Mutations in a minibinder against ribosome-binding factor A

Target, ribosome-binding factor A from Candidatus Moranbacteria: MTYSRIDRINELIKETLAEIIQEEAEISPGVFLTVVKVDTSRDLRYARVFVSVFPERKFQKTIDLLRKKIYSIQGTLNKKLHMKPLPRIEFVADKTEVEADKIEKLLKEIK

Starting binder, 85 residues: QNEKEEEKEEEDEEYVEELKKTLFELLKAIKILEKKIKEVKDEKEKEILEDLEDALAYDFWKLLVELLKKYPGAPDDFEIVMALQ

Structure prediction before any mutation:
Amino acid sequence: MTYSRIDRINELIKETLAEIIQEEAEISPGVFLTVVKVDTSRDLRYARVFVSVFPERKFQKTIDLLRKKIYSIQGTLNKKLHMKPLPRIEFVADKTEVEADKIEKLLKEIK
Amino acid sequence: QNEKEEEKEEEDEEYVEELKKTLFELLKAIKILEKKIKEVKDEKEKEILEDLEDALAYDFWKLLVELLKKYPGAPDDFEIVMALQ
């Protein structure tokens, strides 16, 4: 098996959180947020959620917004996943990839 | 019917290409502004540049949302979270 249970959980959380954030976080127009990866602990108690933001100047404010809404986002995640144990999420800034480059790549791939 | 269908496809392709061009230009302008904002020391000038960046980023976001509505199946691992308001 080349694909672990943790890898499947990480991908599931990543996809589900992107949907929840879009619906609930009230990210300001003109701000883009990407869920880059999820790193769930082996005991499944905790998950670090790495996010990237564009424009770069909006990064800290957006992360602070997500952290302020963490209980609501966590609650919705728990309802959607129905898994046990349910990881407690934490948002972490990911500045290793420039979000503008990701958007630029997306634009080139359209069509 | 075949000619009409081809004409619509060409119009959509031209529209998408115009949006992409505009989006690339806005992205470039925003990148330049972010560099400039980091360099400027005068707070009043910095606020003006920040307001301009916000305006351009709003326009960029609006046009990108419009483009993605036309091409929602863009391939890949990117999960872009956008405010669609």
């Amino acid at each position: 098996m080349t694909y672990s249970r943790i890898d499947r959980i990480n991908e599931l959380i990543k996809e589900t959180l992107a949907e929840i954030i879009q619906e609930e976080a009230e990210i300001s127009p003109g701000v883009f947020l990407t869920v880059v990866k999820v790193d769930t602990s082996r005991d499944l108690r905790y998950a670090r959620v790495f996010v990237s933001v564009f424009p770069e100047r909006k990064f800290q404010k957006t992360i602070d917004l997500l952290r302020k809404k963490i209980y609501s986002i966590q609650g919705t995640l728990n309802k959607k996943l129905h898994m046990k144990p349910l990881p407690r999420i934490e948002f972490v800034a990911d500045k290793t990839e420039v979000e503008a480059d990701k958007i630029e790549k997306l634009l080139k791939e359209i069509k | 019917q075949n000619e009409k269908e081809e004409e619509k496809e060409e119009e959509d392709e031209e529209y998408v290409e115009e949006l992409k061009k505009t989006l690339f230009e806005l992205l470039k302008a925003i990148k330049i502004l972010e560099k400039k904002i980091k360099e400027v020391k005068d707070e009043k000038e910095k606020e003006i540049l920040e307001d301009l960046e916000d305006a351009l980023a709003y326009d960029f976001w609006k046009l990108l949302v419009e483009l993605l509505k036309k091409y929602p199946g863009a391939p890949d691992d990117f999960e872009i979270v956008m405010a669609l308001q």

All structures and binding effects described here are computed predictions, and none has been measured.

The site centers on the target's strand residues F32 and F54, with I103, L106, L107 and I110 of its C-terminal helix and tail extending the nonpolar surface. Charged target residues E56, R57 and K58 form one edge, while K14, A18, I21 and Q22 lie on another helix. In the starting model, the binder's first helix runs past target L107, F54 and E56, its second helix covers target R57, P29 and F32, and its C-terminal loop lies against target L33. Each mutant is compared with the parent, meaning the best design so far, which at first is the starting binder. Mutations always refer to the binder.

E34K/E79V is predicted to destabilize the complex severely. In the parent, binder E34 on the first helix rests against target P55 and E56 and hydrogen bonds to the backbone of E56 and R57, while binder E79 in the C-terminal loop touches target K14. Lysine would relieve the like-charge pairing with target E56, but it cannot accept backbone hydrogen bonds as a carboxylate does. Valine removes a negative charge beside a target lysine. The mutant cannot be placed reliably on the target, and either mutation could be responsible.

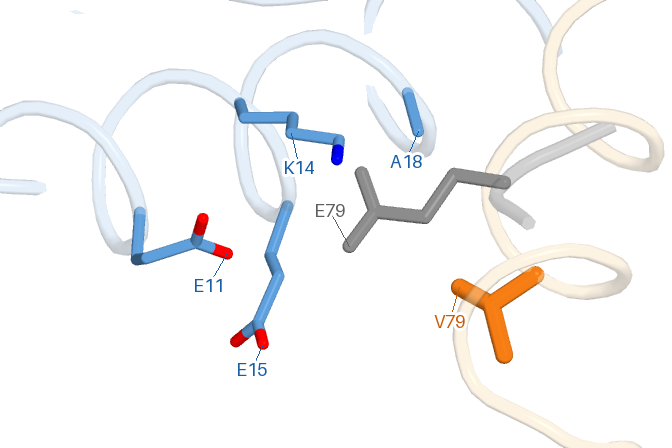
Binder E79V near target E11, K14, E15 and A18, with the old side chain in gray, the new one in orange and target residues in blue. In every panel, a dashed line is a polar contact in that particular model; the text follows the consensus of the predictions, so the two can differ.

D77I gives a predicted loss. Position 77 lies in the binder's short third helix, and neither aspartate nor isoleucine keeps a contact with the target. The binder shifts, however: its V81 leaves target A18 and I21 and meets F32, and its E79 leaves target K14. The effect is probably indirect, through the placement of the loop that follows.

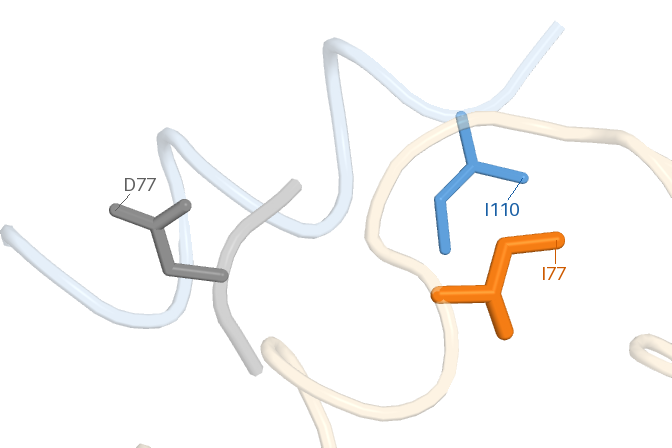
Binder D77I near target I110, with the old binder laid onto the new pose.

W61G leaves computed binding about the same, and the parent is kept. The tryptophan, on the second helix, lies across target P29, G30 and F32, whereas glycine only grazes F32. New contacts appear between binder Y71 and target K111, binder P75 and target E109, and binder F78 and target T34. These may offset the missing ring. A large side chain in the interface is not necessarily an essential one.

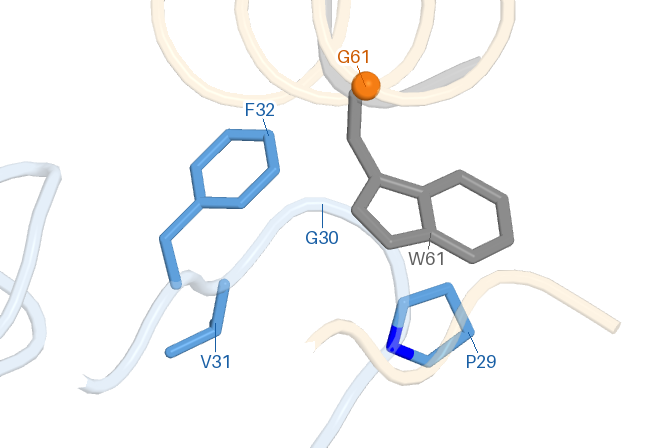
Binder W61G beside target P29, G30, V31 and F32.

With D54Q/W61Y, computed binding goes down sharply. In the parent, binder D54 on the second helix forms salt bridges with target R57 and K58, which neutral glutamine cannot reproduce. Tyrosine keeps an aromatic ring at the position facing target P29 and F32. The mutant has no dependable bound model. Since position 61 tolerates even glycine, the lost charge at 54 is the likelier cause, although it is not tested alone.

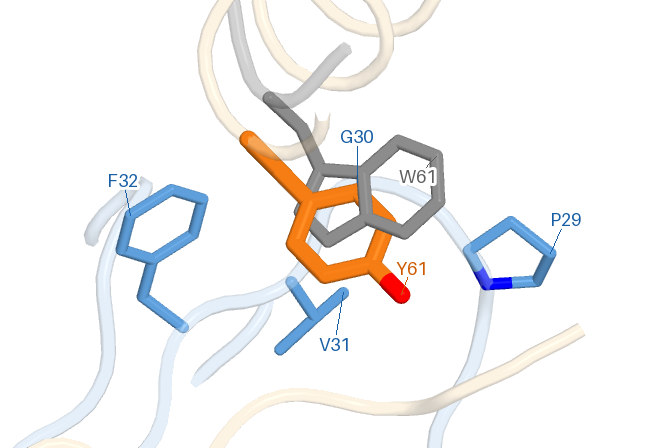
Binder W61Y with target P29, G30, V31 and F32.

E13R/V81M is level with the parent by the score and is not carried forward. Position 13, on the first helix, has no lasting target contact with either side chain. Binder V81 sits among target A18, I21, Q22 and L33 and makes a backbone hydrogen bond with L33. The longer methionine lies against target F32 and I103 instead, and binder E79 and M82 lose their respective contacts with target K14 and F32. The loop appears to trade one nonpolar patch for another at little net cost.

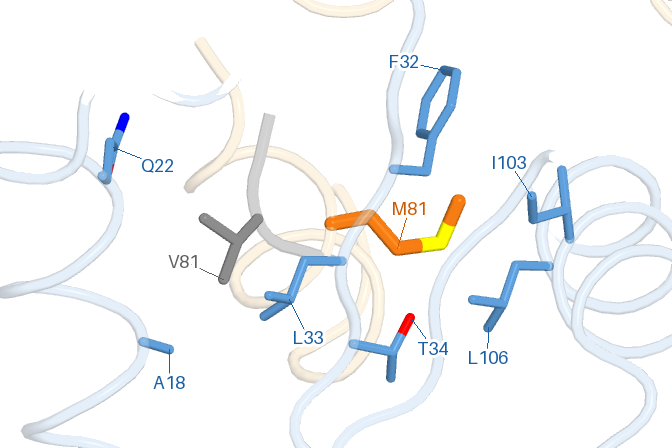
Binder V81M among target A18, Q22, F32, L33 and I103.

L23R/Q85H is inferior by the score. Binder L23, on the first helix, meets target L107 in the parent, while the terminal binder residue Q85 only brushes target E26. The mutant's placement is too uncertain to read new contacts from it. Putting a charged arginine against a leucine is a plausible cost, but a contribution from the histidine cannot be excluded.

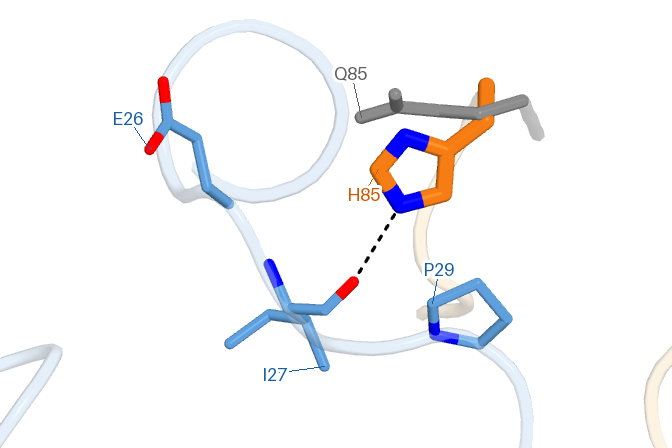
Binder Q85H near target E26, I27 and P29.

E53Q/M82F brings no clear predicted change, so the parent stays. On the second helix, the salt bridge from binder E53 to target R57 becomes a glutamine hydrogen bond, with an added contact to target P55. In the loop, phenylalanine at 82 lies against target F32 as methionine does. Elsewhere, binder K31 gains target F54 and A100 and binder I37 gains target R57, while binder E34 and A57 lose target P55 and binder A83 loses target I27. These changes seem to cancel in this background.

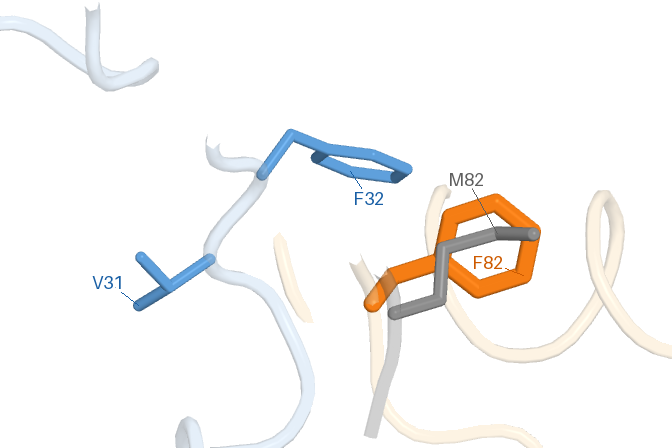
Binder M82F beside target V31 and F32.

E53M/L84I is predicted to destabilize the complex. Methionine can supply neither the salt bridge that binder E53 makes with target R57 nor a good substitute for glutamine's hydrogen bond. Binder L84, in the loop, has only a glancing contact with target Q22 in the parent. This suggests that position 53 needs a polar partner for the arginine, but the two mutations are not separated and the mutant yields no trustworthy pose.

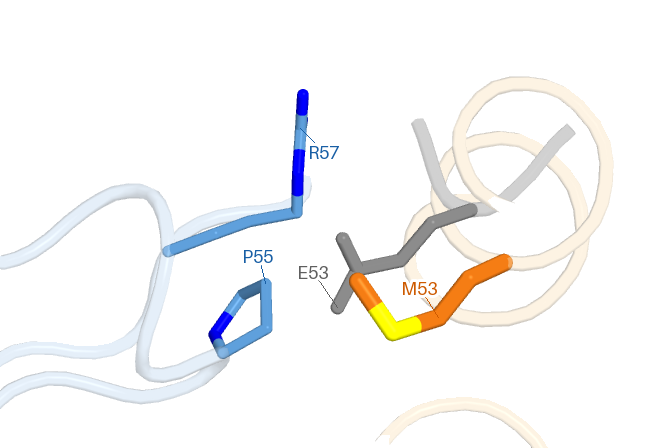
Binder E53M beside target P55 and R57.

E53D/V65Q gives a predicted gain and becomes the parent. Aspartate keeps the salt bridge to target R57 with a side chain one carbon shorter. Binder E34 and I37 now also lie against that arginine, and binder K31 reaches target A100, while packing is lost between binder E34 and target E56 and between binder A83 and target I27. The shorter acid may hold the arginine where the first helix can enclose it. Position 65, on the second helix, has no persistent target contact before or after, though glutamine could help through the binder's own fold, so the gain belongs to the pair.

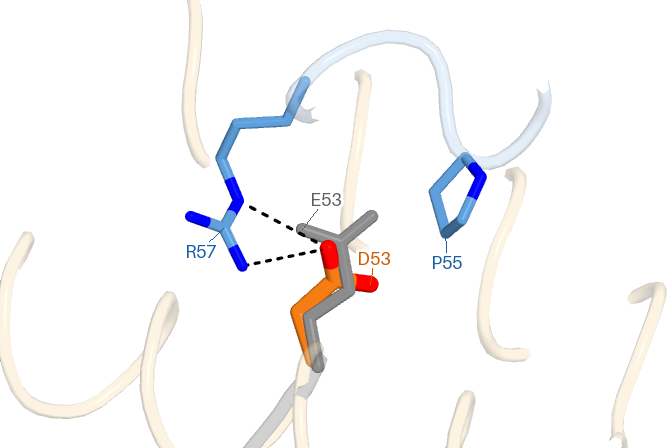
Binder E53D beside target P55 and R57.

With F60L/L84M, computed binding goes up, and both mutations are carried forward. Binder F60 on the second helix touches target F32, I103 and L107, whereas leucine touches only F32. Methionine at 84 keeps the loop's contact with target Q22. Along the first helix, binder K20 gains a hydrogen bond to the backbone of target L107, binder K31 a salt bridge with target E104, and binder E34 packing against target E56. A smaller residue at 60 may let that helix settle better, but neither mutation is tested alone.

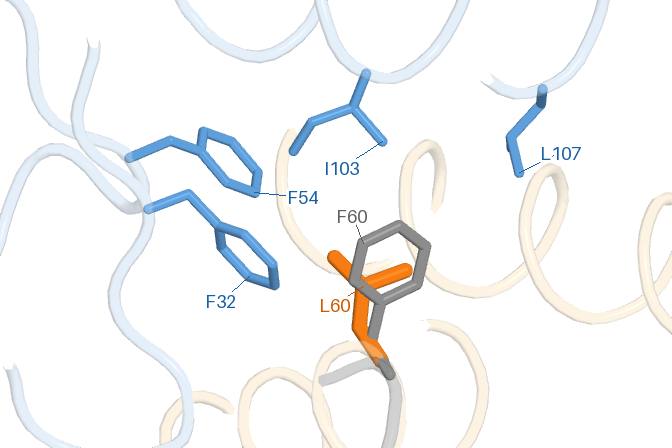
Binder F60L among target F32, F54, I103 and L107.

K31F comes out as a predicted loss. The lysine, on the first helix, does two jobs in the parent: it lies against target F54 and forms a salt bridge with target E104. Phenylalanine might be expected to pair with the nearby aromatic ring, yet it holds no contact with the target. A new salt bridge from binder E34 to target R57 apparently does not compensate. This spot seems to suit a flexible chain with a positive tip.

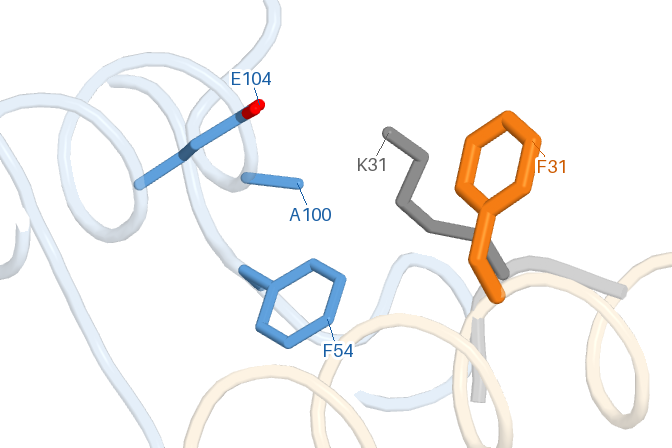
Binder K31F near target F54, A100 and E104.

L27Y/M84Y is far inferior by the score. Binder L27, on the first helix, fits among target F54, A100, I103 and E104. Tyrosine keeps all but E104 and adds a hydrogen bond to the backbone of target A100. Along the same helix, however, binder F24 loses target K108, binder K31 loses its salt bridge with target E104, and binder E34 loses its packing on target E56, although binder E34 and E50 gain polar contacts with target R57. In the loop, tyrosine at 84 gives up target Q22 and only skims T34. The bulkier ring at 27 may displace the helix, and the loop mutation may add to the cost.

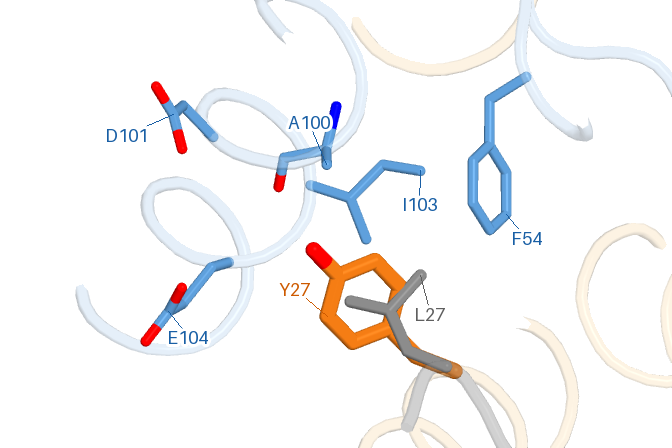
Binder L27Y among target F54, A100, D101, I103 and E104.

L68F is predicted to stabilize the complex, and this mutant becomes the parent. Near the end of the second helix, both leucine and phenylalanine rest on target L106. With the ring in place, binder F78 gains contacts with target K105 and E109, while binder K20 loses its hydrogen bond to the backbone of target L107 and binder I80 leaves target F32. The larger side chain probably fills out the nonpolar surface facing the target's C-terminal helix and helps seat the binder's third helix there.

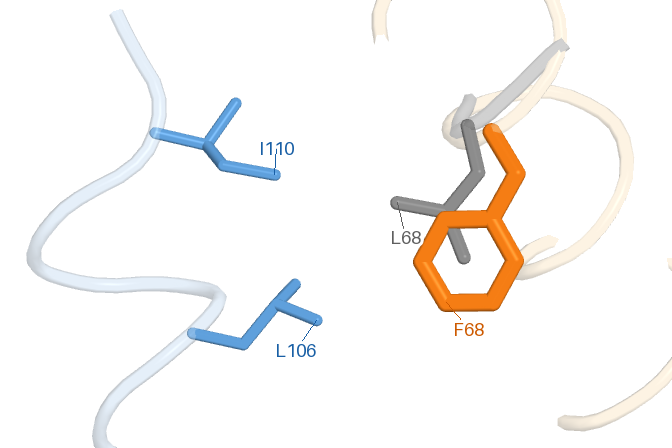
Binder L68F beside target L106 and I110.

E79N produces a large predicted loss. In the current parent, binder E79 forms salt bridges with target K14 and K102 and a backbone hydrogen bond to target T34, tying the loop to separate parts of the site. Asparagine is shorter and uncharged, and makes only faint contact with target K14, A18, T34 and V35. Binder Y71 also lets go of target K111, and new contacts with target A100 and R57 do not make up the difference. As a single mutation, this points directly to the glutamate, most likely to its charge and reach.

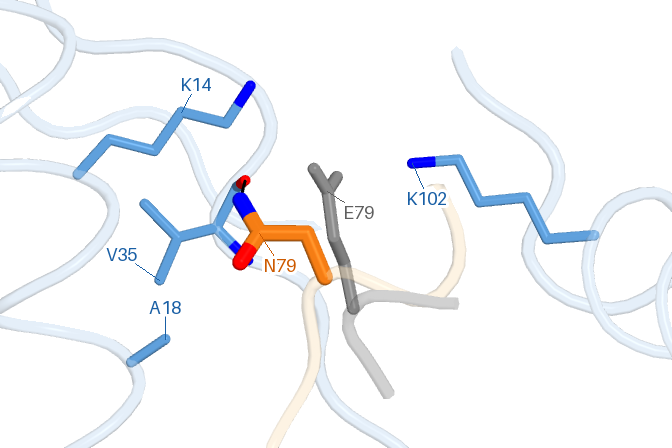
Binder E79N near target K14, A18, V35 and K102.

For D53Q/M82F, computed binding goes down steeply. Glutamine at 53 again replaces the salt bridge to target R57 with a hydrogen bond and touches target P55. Phenylalanine at 82 stays on target F32 but lacks the backbone hydrogen bond to target Q22 that binder M82 makes in this parent. Binder E34 also loses its hold on target R57, and binder E79 its salt bridge with target K102. The same two residues are neutral in the starting background, so the cost seems to depend on context: here they replace aspartate rather than glutamate at 53 and disturb loop contacts that the starting binder lacks.

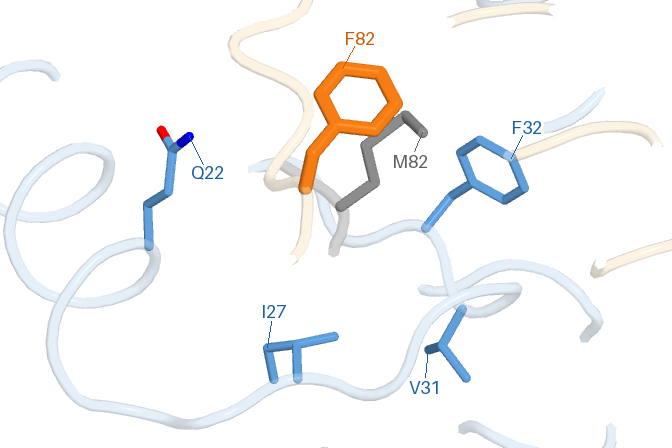
Binder M82F with target Q22, I27, V31 and F32.

D54H/L64R is predicted to destabilize the complex strongly, and the parent stands. Both positions are on the second helix. Histidine removes the acid that pairs with target R57 and K58, and arginine puts a charge where binder L64 lies against target F32. No reliable bound arrangement emerges. The result agrees with that of the other mutant lacking binder D54, but either mutation could account for it.

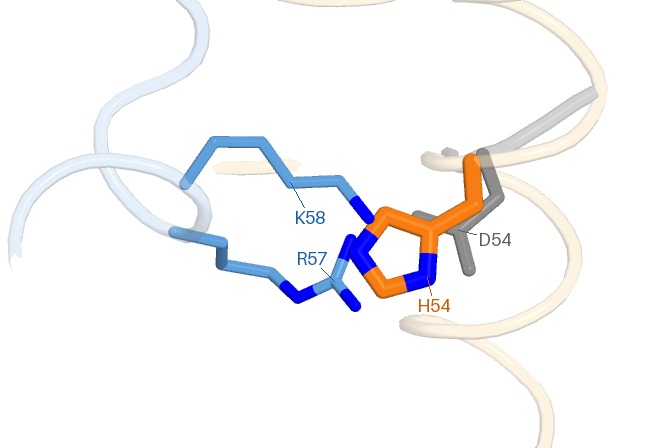
Binder D54H beside target R57 and K58, with the mutant laid onto the parent's pose.

The best design overall carries E53D/F60L/V65Q/L68F/L84M. It is far superior to the starting binder by the score, and its interface is predicted with confidence.

Final binder: QNEKEEEKEEEDEEYVEELKKTLFELLKAIKILEKKIKEVKDEKEKEILEDLDDALAYDLWKLLQELFKKYPGAPDDFEIVMAMQ

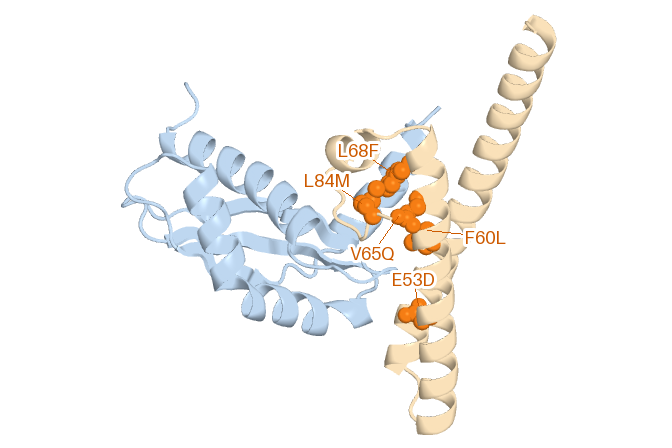
The whole final complex, with the target in pale blue, the binder in pale orange and the side chains that differ from the start as orange spheres.

Against this target, the predictions favor a nonpolar center bordered by matched charges. The clearest charge preferences, each shown by a single mutation, are glutamate at binder position 79, between target K14 and K102, and lysine at 31, beside target F54 and E104. The favored designs also meet target R57 and K58 with aspartates at 53 and 54, and use binder E34 to hydrogen bond to the neighboring target backbone, though the evidence for these comes from paired mutations.

In the center, the predictions favor leucines at binder positions 23 and 27 against target L107, F54 and I103, leucines at 60 and 64 against target F32, and phenylalanine at 68 against target L106. Binder V81 and M82 hold the loop along target L33, Q22 and F32, although 81 appears to tolerate methionine, and 61 can do without its ring. The models argue against removing the acids that face the target's lysines and arginine, placing arginine on the nonpolar face, or introducing aromatic rings at 31 and probably 27. They also call for care at binder D77, where isoleucine shifts the pose without making any lasting target contact of its own.